# Design review: a minibinder for an Actinomycetota N-acetyltransferase domain protein

Target sequence: MNPTVLIDRATEADLPAILALEETGFSASSRWVAASWSPELSGADHLVSAARAPDGVVLGVAAFQQIAEVADLNRVVVAASARGQGLGRALVAEGLAWAAERGAERMLLEVEWANEPALALYRGLGFVVISHRVNYYGTNRDALVMQRELVRGEAIA

Starting binder, 67 residues: MREEFFKELLKDPNFQRLVKLAIKQIEKAKKSGKATEEDIFILAKQYLRTIDKYIDYRLFVFEKENQ

Here is the predicted structure of the unmutated complex.
Amino acid sequence: MNPTVLIDRATEADLPAILALEETGFSASSRWVAASWSPELSGADHLVSAARAPDGVVLGVAAFQQIAEVADLNRVVVAASARGQGLGRALVAEGLAWAAERGAERMLLEVEWANEPALALYRGLGFVVISHRVNYYGTNRDALVMQRELVRGEAIA
Amino acid sequence: MREEFFKELLKDPNFQRLVKLAIKQIEKAKKSGKATEEDIFILAKQYLRTIDKYIDYRLFVFEKENQ
């Protein structure tokens, strides 16, 4: 019980740690690569939020982008050893606040329909399903598209 | 009709910007010399998912407006 995790903005210096998280969290066929993360880390309309242990170790990241009034949550990765501590919620809440402050009217995401922990997280943050894609990830592996409406200056708790 | 939706989508400046961003980022990764062909394919698929998600959102709005 030591919740001294810091949530802040990742930079390009964090890329090696982010790639290490990808290797532990995803298969080679679903893993993001350096070319995926670099635009997210350096782009003016992008945010990568990071959860850091007191010693500076990156425990998780989430990637966001915004084009005009629409923001996207593109990726969430949390170290297996750090799951179950609310880090995913904190990482996504940081992105929601970032997008709302920048004038986004909504955030979109996609998630596998059978991923109950992620669904519970997103519903708890106010996301609702707007589309269902049958067999998107393969046979019986449907995708859901969810949105969360935003109000400028809204406090995200 | 789906034809009216497609006409509206193609005129949408945000859709156009998203497609242009994807092309620009793929070209940048290719020119960097650090991305393999497989890396480029992975990146392209990621942008296609973002575009597809935006299309779903626009369809959701279109269907609500035509209730």

The target was an N-acetyltransferase domain-containing protein from Actinomycetota. The site spanned a sheet bearing Ile67, Asp72, Leu108, Ile130 and Arg133, a helix bearing Ser36 and Glu40, and loops presenting Trp32 and Tyr136. The binder met it with its second and third helices. All structures and binding outcomes here are computed predictions, with no measurements behind them.

## 1. Asp52 to Lys, Tyr57 to Gly

In the binder's third helix, Asp52 hydrogen-bonded to target Tyr136 and, through backbone, to Arg133. Tyr57 hydrogen-bonded to target Arg106 and lay against Leu108 and Ile130. For this pair of edits, the model expected binding to fall sharply, and the starting sequence remained the working design.

Lys52 lost the Tyr136 bond and placed a positive charge beside Arg133, while Gly57 only grazed the sheet. Charge repulsion, lost packing and glycine's poor helix propensity could all have contributed.

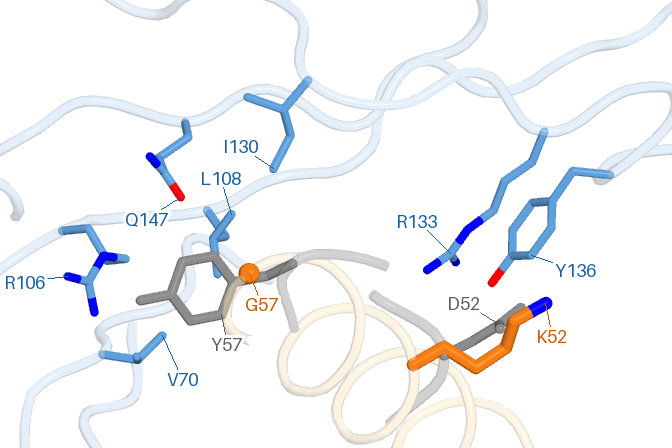
Asp52 to Lys and Tyr57 to Gly near target Arg106, Leu108, Ile130 and Arg133, with old side chains gray, new ones orange and target residues blue. Each close-up shows one of several predicted models, with close polar atoms joined by dashes; the text goes by what most predictions agree on, which may be fewer bonds.

## 2. Tyr54 to Ile

Binder Tyr54, in the third helix, rested on target Val70. With isoleucine swapped in, the design ended up a weaker predicted binder and was set aside.

Ile54 made only glancing contact with target Val70, Asp72 and Leu108, and binder Asn14 lost its hydrogen bond to target Glu69. The shorter, branched side chain probably could not fill the ring's space.

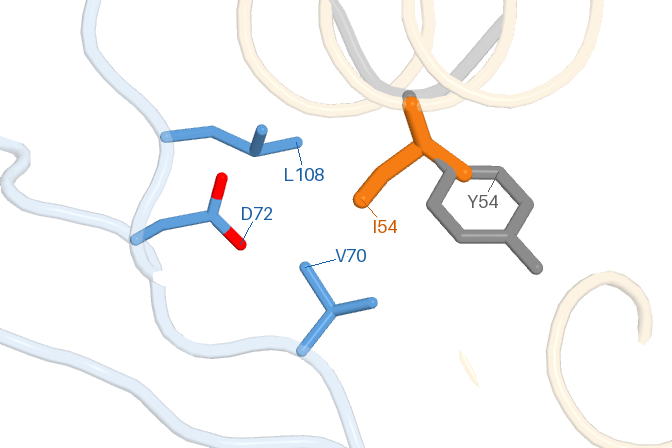
Tyr54 to Ile beside target Val70, Asp72 and Leu108.

## 3. Leu21 to Trp, Gln46 to Ile, Phe60 to Val

Binder Leu21, in the second helix, skimmed target Gln65 and Ile67. In the third, Gln46 lay on target Trp32 and hydrogen-bonded to Ser36, while Phe60 covered target Ile130. Set against the working design, this variant's predicted binding was inferior, and it was dropped.

Trp21 gained packing on target His46, Gln65 and Ile67. However, Ile46 could not hydrogen-bond to Ser36, and Val60 scarcely reached Ile130. Those losses may have outweighed the gain, though no edit was tested separately.

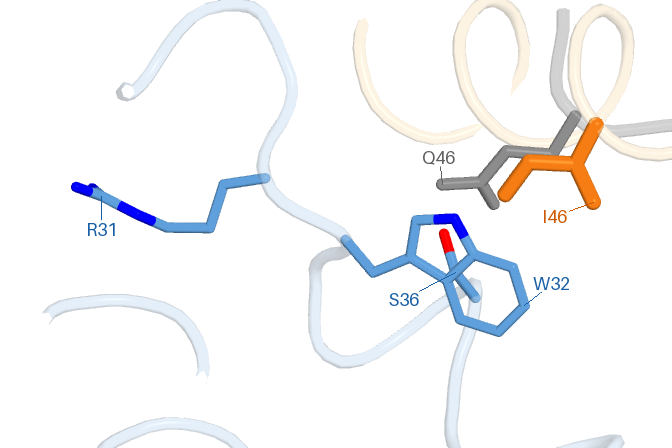
Gln46 to Ile beside target Arg31, Trp32 and Ser36.

## 4. Leu48 to Gln

Binder Leu48, in the third helix, had no lasting contact with the target. For glutamine here, the model expected binding to rise, and the edit entered the working design.

Gln48 only brushed target Tyr136, though binder Asp52 now packed against that ring. A polar side chain may have suited this peripheral position, but the contacts offered little explanation.

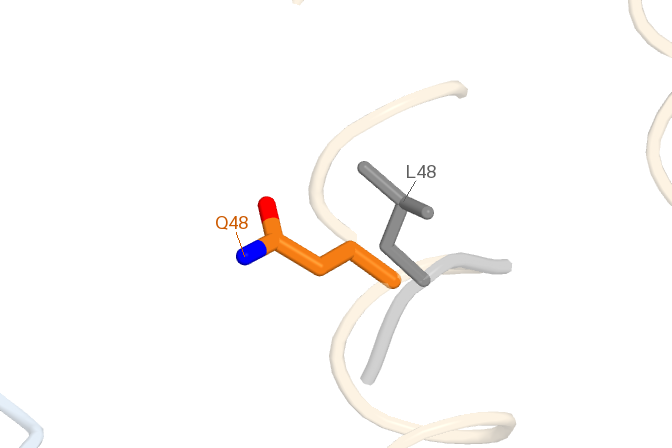
Leu48 to Gln, with no target residue close enough to be drawn.

## 5. Leu21 to Ile, Ala29 to Ile

Both binder residues lay in the second helix, Leu21 lightly touching target His46 and Gln65, and Ala29 grazing target Ala35. Swapping in the isoleucines gave a weaker predicted binder, so neither was kept.

Ile21 packed on target Ile67, while Ile29 still only grazed Ala35. Elsewhere, the binder lost packing from Asn14 to Ile67, Gln25 to Pro39 and Leu43 to Ala35. The β-branched side chains may have disturbed how the helix sat.

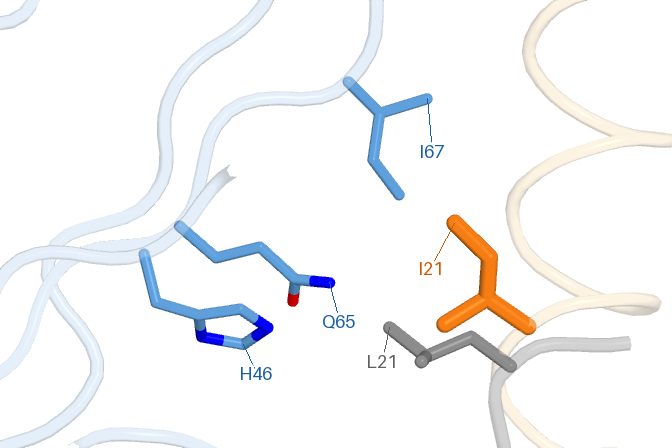
Leu21 to Ile near target His46, Gln65 and Ile67.

## 6. Asn14 to Val, Arg17 to Lys, Gln25 to Ile

Along the binder's second helix, Asn14 and Arg17 leaned on target Ile67, with Asn14 also hydrogen-bonding to Glu69. Gln25 lay on target Pro39. Compared with the working design, the variant was predicted to be superior, and all three edits were carried forward.

Val14 gave up the hydrogen bond but packed on Ile67 and Val70. Lys17 stayed on Ile67, and Ile25 on Pro39. Matching nonpolar side chains to nonpolar surfaces plausibly helped, although the credit belonged to the set.

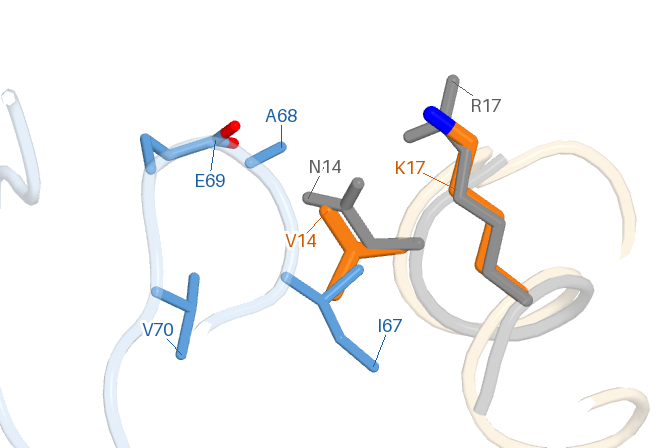
Asn14 to Val and Arg17 to Lys beside target Ile67, Glu69 and Val70.

## 7. Arg49 to His

Binder Arg49, in the third helix, lay against target Tyr136 and Tyr137. For histidine, the model expected binding to hold, and arginine stayed.

His49 kept both tyrosine contacts and added packing and a hydrogen bond with target Glu110. Either flat side-chain group apparently suited the rings, and the extra bond may only have repaid the cost of displacing water.

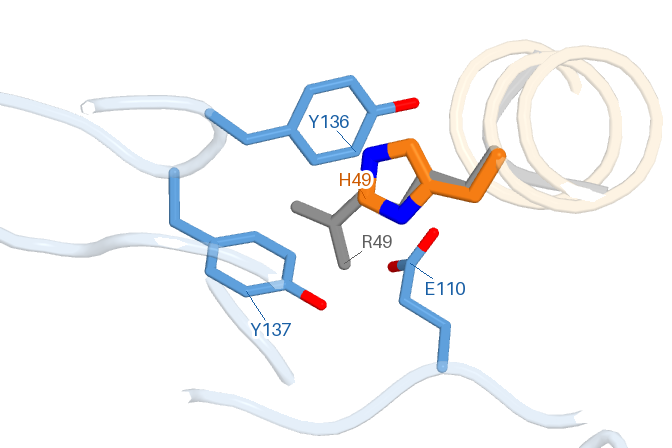
Arg49 to His among target Glu110, Tyr136 and Tyr137.

## 8. Leu18 to Arg, Asp52 to Asn

Binder Leu18, in the second helix, packed on target Ile67, while Asp52 touched and hydrogen-bonded to target Tyr136. With both replacements, the design ended up with about the same predicted binding, and the working design stood.

Arg18 kept Ile67, formed a salt bridge with target Asp72 and hydrogen-bonded to the Val70 backbone. Asn52 retained the Tyr136 bond but not the packing, and binder Val14 slipped off Ile67. Gains and losses may have cancelled.

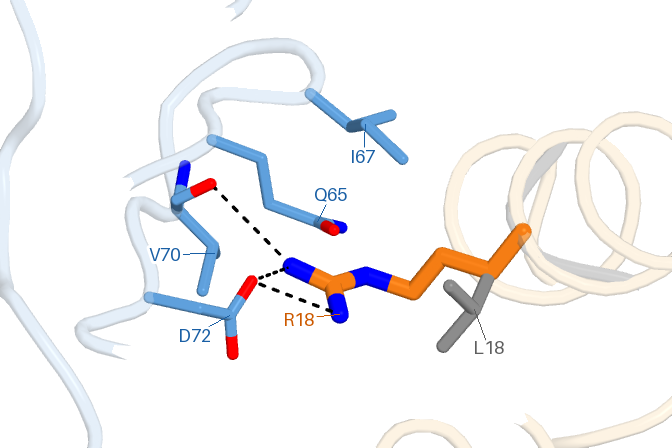
Leu18 to Arg near target Ile67, Val70 and Asp72.

## 9. Leu18 to Tyr, Thr50 to Arg

Binder Leu18 still rested on target Ile67, and Thr50, in the third helix, fell just short of firm contact with target Gln65, Asp72 and Asn74. Against the working design, this variant's computed binding was superior, and both edits were adopted.

Tyr18 kept Ile67 while packing on and hydrogen-bonding to Asp72. Arg50 formed a salt bridge with target Glu40, hydrogen-bonded to Gln65 and lay against Asn74. Some packing was lost, including binder Val14 on Ile67. Together, the longer side chains probably engaged polar groups that had been beyond reach.

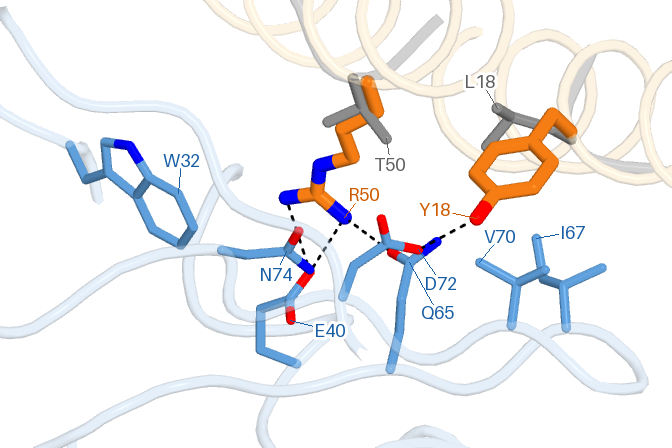
Leu18 to Tyr and Thr50 to Arg among target Glu40, Gln65, Ile67, Asp72 and Asn74.

## 10. Tyr57 to Met

Binder Tyr57 hydrogen-bonded to target Arg106 and covered Leu108, Ile130 and now Gln147. For methionine, the model expected binding to stay level, so tyrosine was retained.

Met57 lost the hydrogen bond and Gln147 but still packed on Arg106, Leu108 and Ile130. Alongside the glycine variant in step 1, this suggested that nonpolar bulk mattered more than the hydroxyl.

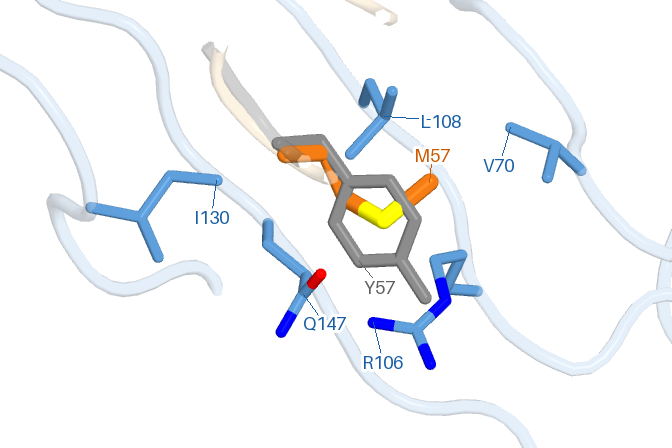
Tyr57 to Met against target Arg106, Leu108, Ile130 and Gln147.

## 11. Leu43 to Val

Binder Leu43, in the third helix, made faint contact with target Ala35 and Ser36. Swapping in valine left a design predicted to bind much like the working one, and it was not adopted.

Val43 packed on Ala35 and binder Asp39 regained target Val33, while Tyr57 lost target Gln147. These shifts at the edges apparently made little net difference.

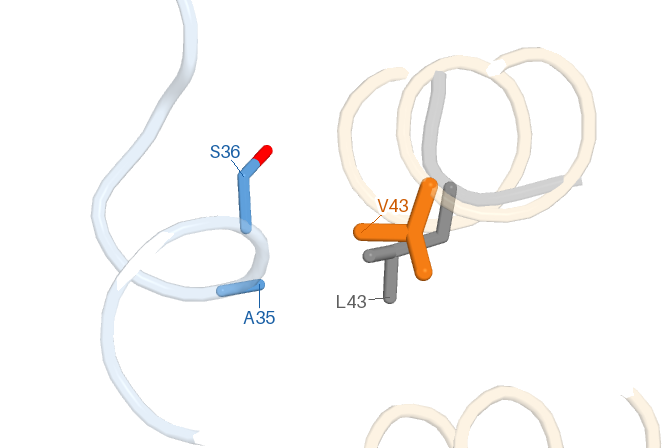
Leu43 to Val beside target Ala35 and Ser36.

## 12. Asp39 to Asn

Binder Asp39, early in the third helix, skimmed target Val33 and Ala35. Set beside the working design, the asparagine variant was indistinguishable in predicted binding, and aspartate stayed.

Asn39 settled on Val33. The aspartate had made no salt bridge to the target, which may explain why its charge was dispensable.

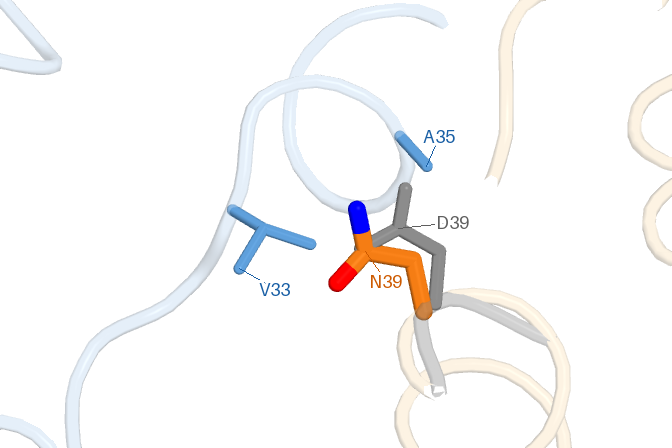
Asp39 to Asn near target Val33 and Ala35.

## 13. Asp52 to Val

Binder Asp52 now formed a salt bridge and a backbone hydrogen bond with target Arg133, and also hydrogen-bonded to Tyr136. For valine, the model expected binding to hold, and the working design was unchanged.

Val52 packed on both residues without those polar bonds, so nonpolar contact seemed able to substitute. With asparagine also tolerated in step 8, a negative charge looked optional here.

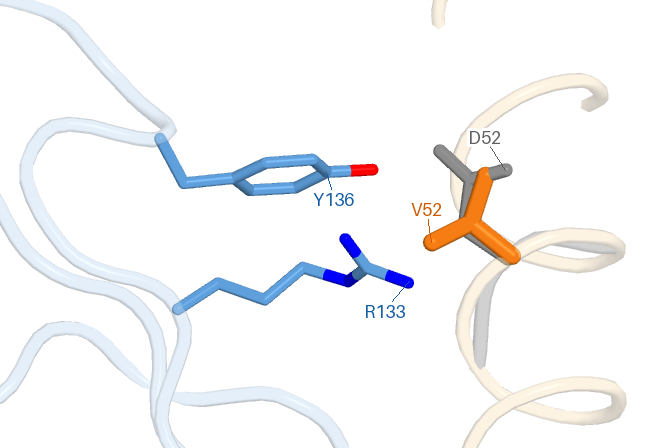
Asp52 to Val beside target Arg133 and Tyr136.

## 14. Leu21 to Arg, Ile25 to Phe, Gln46 to Glu

Binder Leu21 grazed target Gln65 and Ile67, Ile25 sat on target Pro39, and Gln46 touched target Trp32 and hydrogen-bonded to Ser36. With all three swapped, predicted binding ended up about the same, and none was carried forward.

Arg21 formed a salt bridge with target Asp45 and hydrogen-bonded to His46 and the Gln66 backbone. Phe25 kept Pro39, while Glu46 kept Trp32 but lost the Ser36 bond. The arginine's gains may have been offset by that loss or by the cost of immobilising a flexible side chain.

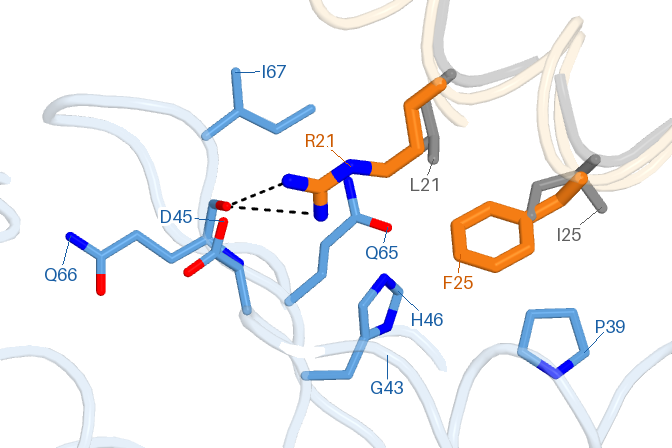
Leu21 to Arg and Ile25 to Phe near target Pro39, Asp45, His46, Gln66 and Ile67.

## 15. Thr36 to Ser, Arg49 to His, Phe60 to Tyr

Binder Thr36 sat in a loop with no persistent target contact. Arg49 lay on target Tyr136 and Tyr137, and Phe60 on target Ile130. This variant's predicted binding was comparable to that of the working design, which stayed in place.

Ser36 of the binder likewise made no lasting contact, His49 kept both tyrosines, and Tyr60 still covered Ile130. These edits probably preserved what each position supplied.

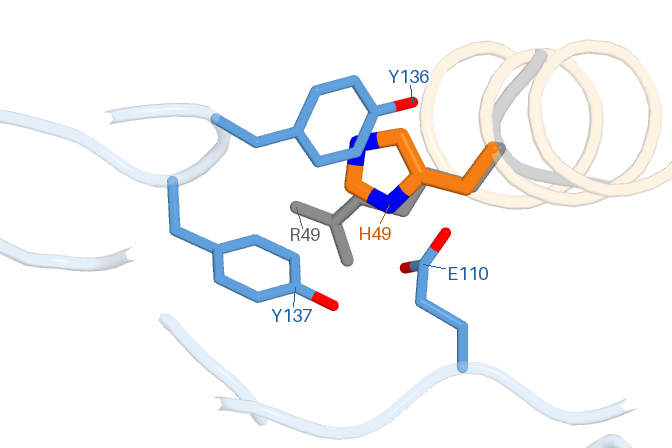
Arg49 to His near target Glu110, Tyr136 and Tyr137.

## 16. Lys53 to Tyr

Binder Lys53, in the third helix, formed a salt bridge with target Asp72 and packed along Leu108, Leu109 and Val145. For tyrosine, the model expected binding to fall, and lysine was kept.

Tyr53 touched target Glu110 and Val145 but lost Asp72 and both leucines. Lysine probably fitted because its slender chain crossed nonpolar surface and delivered a positive charge to the aspartate.

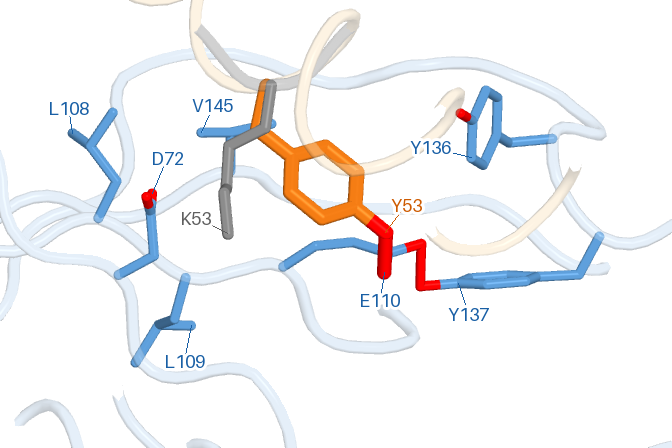
Lys53 to Tyr among target Asp72, Leu108, Leu109, Glu110 and Val145.

## The resulting design

The best design came from step 9 and carried Val14, Lys17, Tyr18, Ile25, Gln48 and Arg50. It was predicted to bind far better than the start, with a confidently modelled interface.

Final binder: MREEFFKELLKDPVFQKYVKLAIKIIEKAKKSGKATEEDIFILAKQYQRRIDKYIDYRLFVFEKENQ

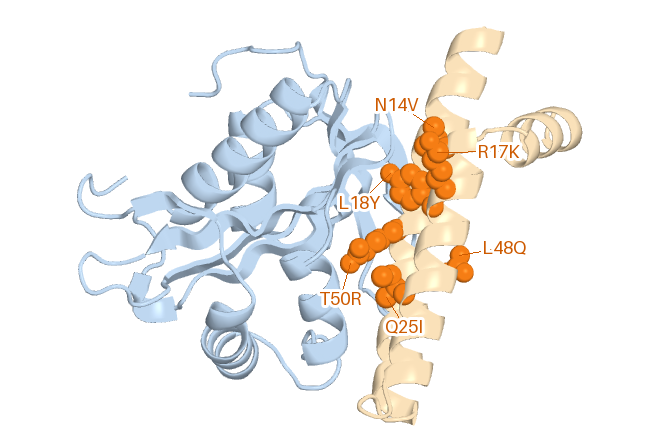
The whole final complex, with the target pale blue, the binder pale orange and side chains that differ from the start as orange spheres.

## What this target wants

The predictions favored a third helix anchored by binder Lys53 against target Asp72, with a large side chain at 57, tyrosine or methionine, over Leu108 and Ile130. The best design also kept Tyr54, an aromatic ring at 60 on Ile130, Gln46 by Trp32 and Ser36, and a flat side-chain group at 49 against Tyr136 and Tyr137. Binder Asp56 paired with target Ser131 and Arg133 but was never varied.

The predicted gains came from polar Gln48 at the periphery, from Val14, Lys17 and Ile25 as a set facing target Ile67 and Pro39, and from Tyr18 and Arg50 together reaching target Asp72, Glu40 and Gln65. Binder positions 39, 43 and 52 tolerated the single edits tried.

The predictions argued against isoleucine at 54 and tyrosine at 53. Lysine at 52, glycine at 57, valine at 60, isoleucine at 21, 29 or 46 and tryptophan at 21 also warranted caution, though each appeared only in a combination. Extra hydrogen bonds or salt bridges did not reliably improve predicted binding.